# Side-chain edits on a minibinder for aspartate 1-decarboxylase

Aspartate 1-decarboxylase makes β-alanine from aspartate, and the version targeted here came from Hyphomicrobiales. The binding site lay mostly across β-strands and nearby loops, with aromatic, aliphatic and charged side chains side by side.

Target sequence: MEKYVSAKLHGMRVTGARLDYHGSITIDGDICREVGLKPLEFVEIWNKMSGARIATYVLYGEPGSRCCVLNGAAARTCQEGDEVIIAGSTLCEVDDVIATKPKVLIFGPGNAVIDRVVYDVFRRPDGSLDMAVHSEQTGLESYGFPSSLKAAADAA

Starting binder, a helical protein of 90 residues: SEREAARERYERFLRFLKEHGGIFTFHEIIYDLAEIIRDLDEEEQREFVREFAAFLKRNLPDFPFFPAASDEEFVRLLEEEIFKQIEAMR

All structures and outcomes here were computed, not measured. Each mutant was made from, and compared with, the best binder so far, called the working design.

## Around the target's Lys8 and His10

The first mutant combined F24Y, E28Q and Y31E. The binder's Phe24 had rested on the target's His10 and Ile85, and its Tyr31 had touched Ile106 and hydrogen-bonded to Asp115. Its Glu28 had lain against His10, with a salt bridge to Lys8 and a hydrogen bond to Tyr119. Predicted affinity fell sharply, and no reliable pose emerged. Neutralizing the salt bridge or placing an acid near the target's Asp115 could each have been costly.

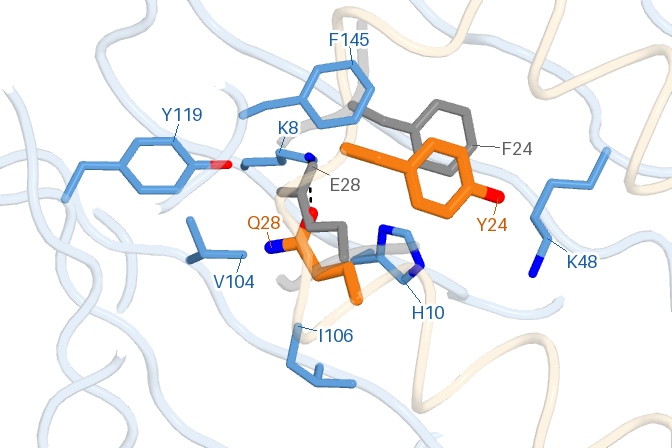
E28Q and F24Y near the target's Lys8, His10 and Tyr119, with old side chains gray, new ones orange and target residues blue. Here and below, any dashes link polar atoms that lie close in one sampled model; the text counts only contacts that most of the models share.

Next came E19Y, F24Y, E28K and F66L. The binder's Glu19 and Phe66 had no lasting target contacts, while its Phe24 and Glu28 both touched the target's His10. Versus the working design, this mutant was predicted to bind far worse. It could not be placed with confidence, but a lysine facing the target's Lys8 would plausibly turn attraction into repulsion.

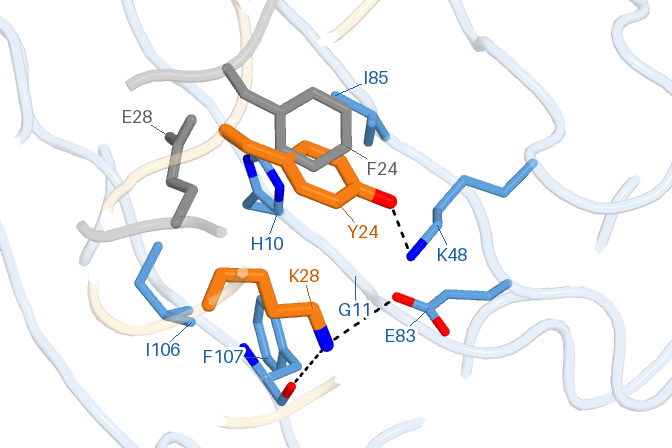
E28K and F24Y beside the target's His10, Lys48 and Ile85.

## The binder's first and last helices

A88I enlarged an alanine in helix 4 that had only grazed the target's Thr138. The predicted effect on binding was negligible. The pose shifted and the isoleucine met the target's Gln137, a polar neighbor that probably offered it little burial.

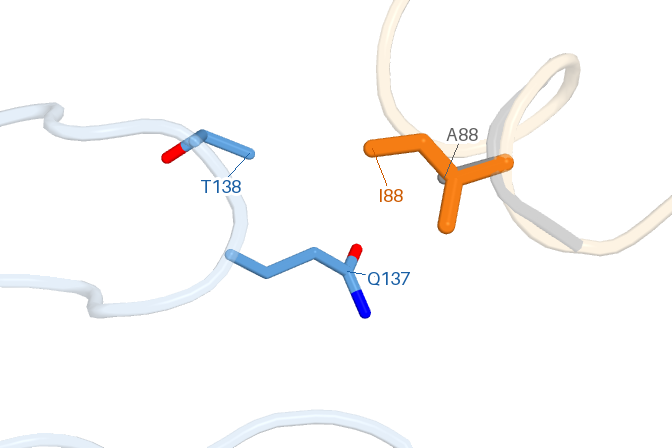
A88I near the target's Gln137 and Thr138, with the old binder laid onto the new pose.

F16L, E28P and F65T followed. The binder's Phe16 had covered the target's Trp46, Lys48, Gly51 and Ile85, its Glu28 had paired with Lys8, and its Phe65 had no regular partner. With these edits, modelled binding weakened greatly and the pose became uncertain. Proline would remove the salt bridge and might distort helix 2, while leucine offers less surface than phenylalanine.

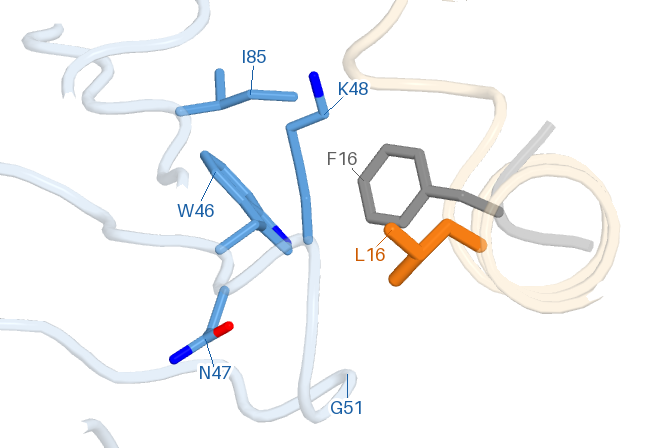
F16L among the target's Trp46, Lys48, Gly51 and Ile85.

Another mutant carried R9F, F16I, I23L and Y31I. The binder's Arg9 had paired with the target's Glu83, and its Tyr31 with Asp115. Its Phe16 and Ile23 had shared the target's Trp46 and Ile85, with the Ile23 backbone bonded to Lys8. The prediction was severely impaired binding, without a trustworthy complex. Disturbing so many contacts at once may have outweighed keeping the side chains hydrophobic.

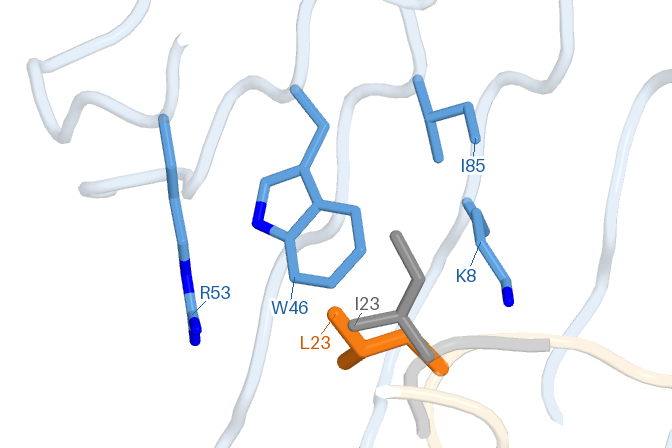
I23L near the target's Lys8, Trp46 and Ile85.

## The loop into helix 2 and its neighbors

T25N changed a loop threonine that had leaned on the target's Tyr119 and Val133. This mutant was expected to bind more tightly and became the working design. Asn25 kept both neighbors and added a hydrogen bond to Tyr119, probably because its amide reaches farther than threonine's hydroxyl. The pose also shifted, letting the binder's His27 bond to the target's Val133 backbone and its Pro64 meet Gly144.

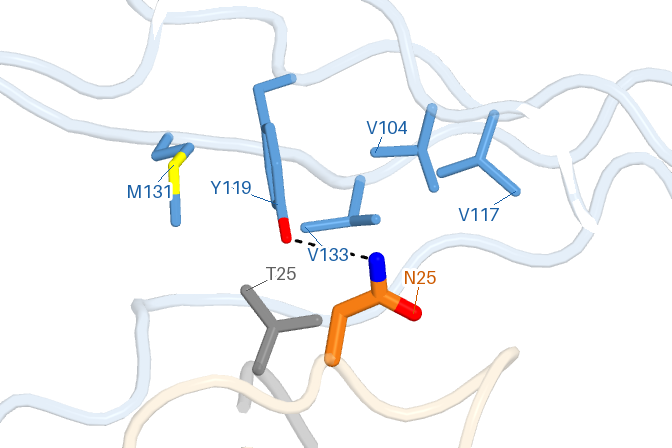
T25N beside the target's Tyr119 and Val133.

I23T, E35Q and E81D came together. The binder's Ile23 had touched the target's Trp46 and Ile85, its Glu35 had paired with Arg13 close to the like-charged Glu83, and its Glu81 had lain on Leu140. Computed affinity dropped steeply. Thr23 kept the backbone bond but lost the target's Ile85, Gln35 hydrogen-bonded to Arg13 and Glu83, and Asp81 scarcely reached Leu140. Relieving the repulsion apparently did not repay the lost packing and salt bridge.

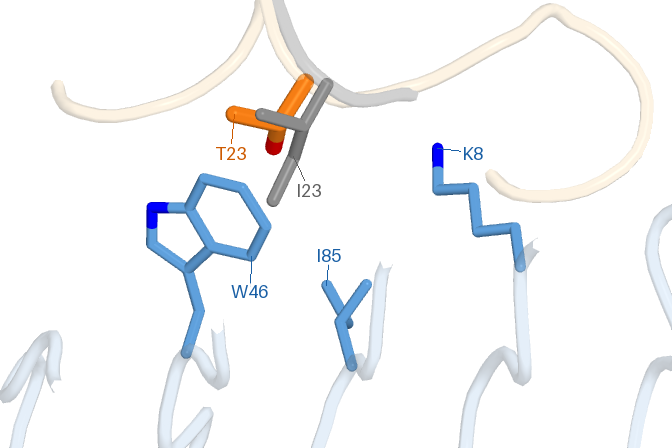
I23T with the target's Lys8, Trp46 and Ile85.

The next set was E4A, H20F, F24Y and E81T. The binder's Glu4 had no steady partner, its His20 had touched the target's Trp46, its Phe24 had touched His10 and Ile85, and its Glu81 had touched Leu140. Against the working design, this mutant was predicted to bind better, and all four edits were kept. Phe20 reached the target's Gly51 as well as Trp46, Tyr24 held the old contacts, Thr81 only brushed Leu140, and Ala4 stayed clear. A greasier ring against Trp46 may have helped, though no edit was isolated. F24Y was tolerated here, which pointed suspicion at its companions in the first two mutants.

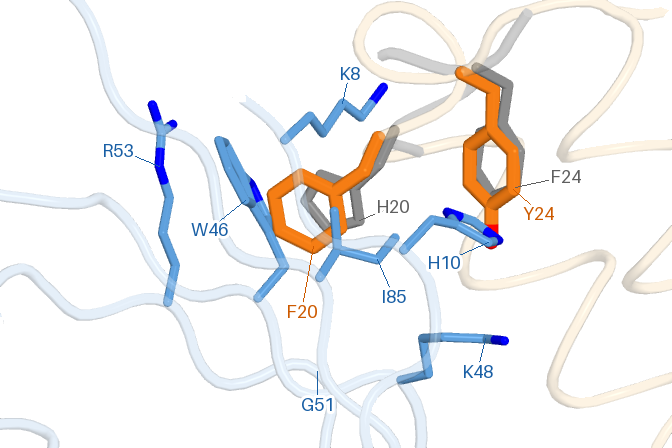
F24Y and H20F near the target's His10, Trp46, Gly51 and Ile85.

Y24K, H27D, E28G and Y31D altered the loop and helix 2. The binder's Tyr24 had sat on the target's His10 and Ile85, and its His27 among Val117, Val133, Ser135 and Leu140. Its Glu28 had paired with Lys8, and its Tyr31 had touched Ile106 and Ile114 and bonded to Asp115. The computed effect was strongly unfavorable, leaving no dependable pose. Charges replacing rings on largely nonpolar surface, along with the missing salt bridge, were likely causes.

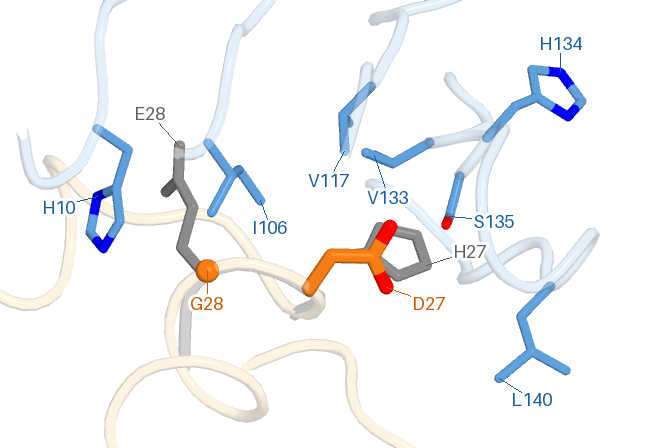
H27D and E28G near the target's His10, Ile106, Val133 and Leu140, with the mutant laid onto the earlier design's pose.

## The interface edges and the Trp46 patch

A88I returned, with the binder's Ala88 now just skimming the target's Gln137. Predicted binding held steady, so the alanine stayed. Isoleucine again settled against Gln137, suggesting that this contact was worth little.

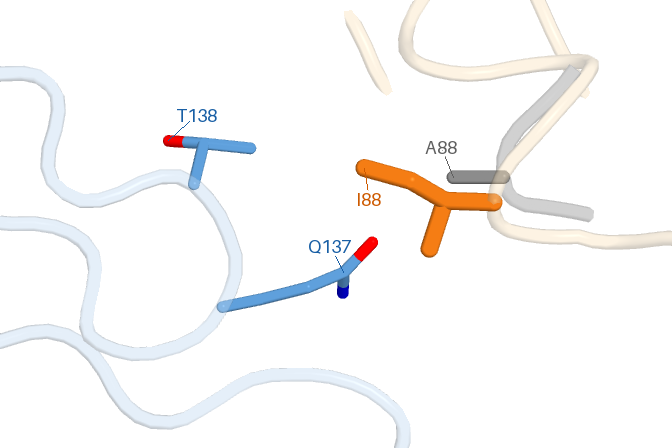
A88I next to the target's Gln137 and Thr138.

I23L, F26H, P64A and K84R followed. The binder's Ile23 had spanned the target's Trp46 and Ile85, its Phe26 had met Ser142, its Pro64 had met Tyr143 and Gly144, and its Lys84 had grazed Thr138. The model indicated impaired binding. Leu23 lost the target's Ile85, His26 only skimmed Tyr143, and Ala64 and Arg84 held no steady contacts. The binder's Glu28 also stopped nestling against Lys8. Leucine branches differently from isoleucine and may have fit less well, but the losses were widespread.

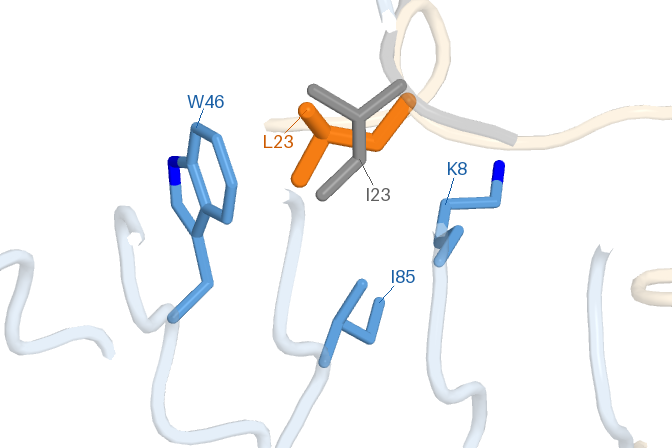
I23L between the target's Lys8, Trp46 and Ile85.

E35D shortened the binder acid that paired with the target's Arg13 near Glu83. The mutant was expected to bind about as well as the working design and was not adopted. Asp35 kept both the salt bridge and the like-charge neighbor, so either length seemed to serve, although the binder's Glu28 lost touch with the target's Ile106.

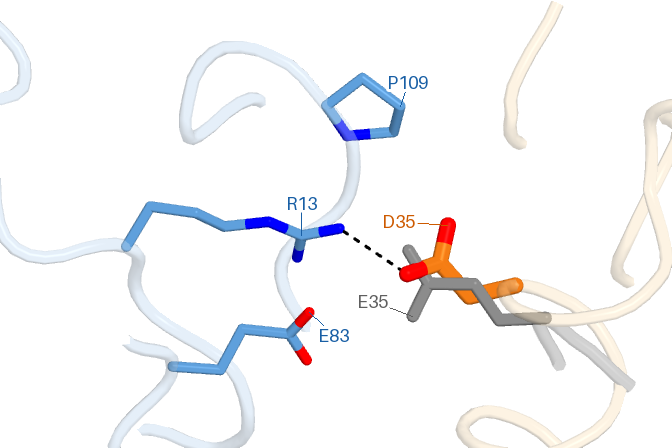
E35D near the target's Arg13 and Glu83.

R12I, F16Q, I23D and D62M came next. The binder's Arg12 had lain on the target's Met49, its Phe16 on Trp46, Lys48 and Ile85, and its Ile23 on Trp46 and Ile85. Its Asp62 had no lasting contact. Predicted affinity went far down. Ile12 and Gln16 made only glancing contacts, and Met62 made no steady ones. Asp23 lost the target's Ile85 but formed a salt bridge with Arg53, which the binder's Phe20 also reached. That ion pair seemingly could not replace the hydrophobic cover.

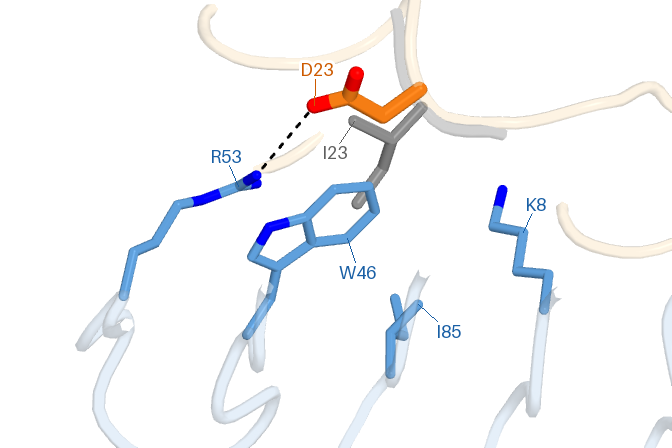
I23D near the target's Trp46, Arg53 and Ile85.

## Helix 4 and the target's Asp115

E35D reappeared with P64S and Q85Y. The binder's Glu35 had paired with the target's Arg13, its Pro64 had rested on Tyr143 and Gly144, and its Gln85 had hardly reached Thr138. Versus the working design, this mutant was predicted to bind better, and it took over. Asp35 kept its salt bridge and Ser64 only brushed Tyr143, while the binder's Tyr85 spread over the target's Ile114, Asp115, Gln137 and Thr138 and hydrogen-bonded to Asp115. In the shifted pose, the binder's Arg9 paired with Glu83, its His27 bonded to Ser142, and its Tyr31 reached Phe107. The new tyrosine was the likeliest contributor, though it was never tested alone.

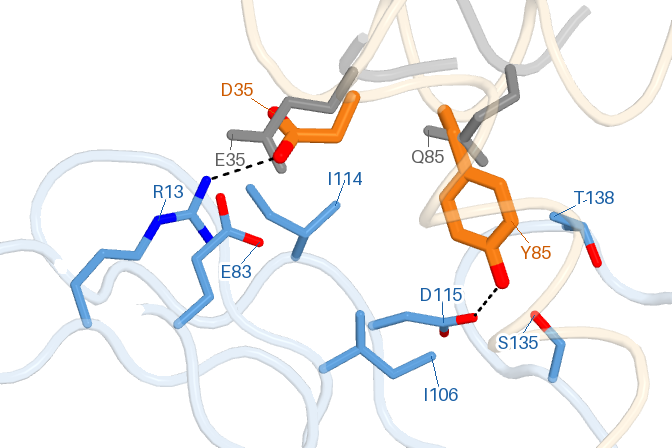
Q85Y and E35D with the target's Arg13, Glu83, Ile114, Asp115 and Thr138.

F20N, Y31I, K84V and Y85E were then combined. The binder's Phe20 had covered the target's Trp46, and its Tyr85 had bonded to Asp115. Its Tyr31 and Lys84 had bonded to the backbones of the target's Phe107 and Thr138, respectively. The modelled effect was highly unfavorable. Asn20 and Val84 kept only faint contacts, Ile31 still touched Ile106 and Ile114 but lost Phe107, and Glu85 put a negative charge beside Asp115. The pose moved, parting the binder's Phe66 from Leu140 and its Thr81 from Thr138. Lost rings, lost hydrogen bonds and repulsion probably all contributed.

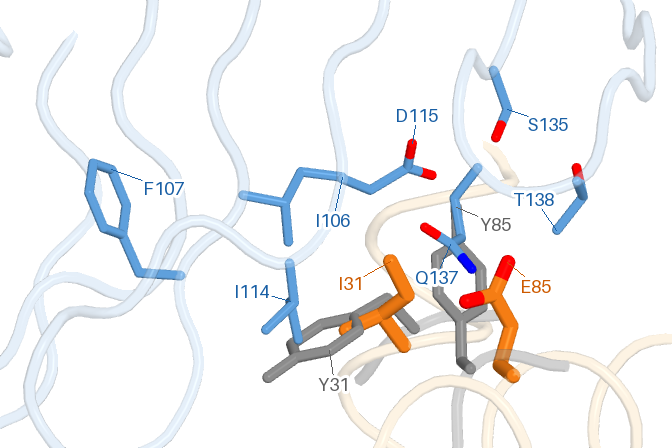
Y31I and Y85E near the target's Ile106, Phe107, Ile114 and Asp115.

## The whole interface

The best design carried E4A, H20F, F24Y, T25N, E35D, P64S, E81T and Q85Y. It had a confidently modelled interface and was predicted to bind far better than the starting binder.

Final sequence: SERAAARERYERFLRFLKEFGGIYNFHEIIYDLADIIRDLDEEEQREFVREFAAFLKRNLPDFSFFPAASDEEFVRLLEETIFKYIEAMR

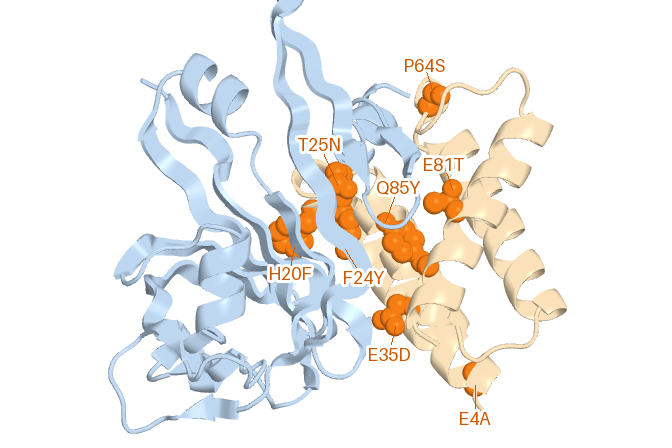
The final complex, with the target pale blue, the binder pale orange and side chains that differ from the start as orange spheres.

The predictions favored hydrophobic cover for the target's Trp46 and Ile85, supplied by the binder's Phe16, Phe20, Ile23 and an aromatic ring at position 24. They favored the binder's Asn25 against the target's Tyr119, its His27 against Val133, its Glu28 opposite Lys8, and either acid at position 35 opposite Arg13. Tyrosines at binder positions 31 and 85 suited the surface around the target's Ile114, combining packing with hydrogen bonds. Extra bulk at position 88 brought no predicted gain.

The predictions argued against replacing the binder's Glu28 or Ile23, shrinking its interface rings, or placing acids near the target's Asp115. Those warnings came from mutants with several edits, so each position's share remains uncertain.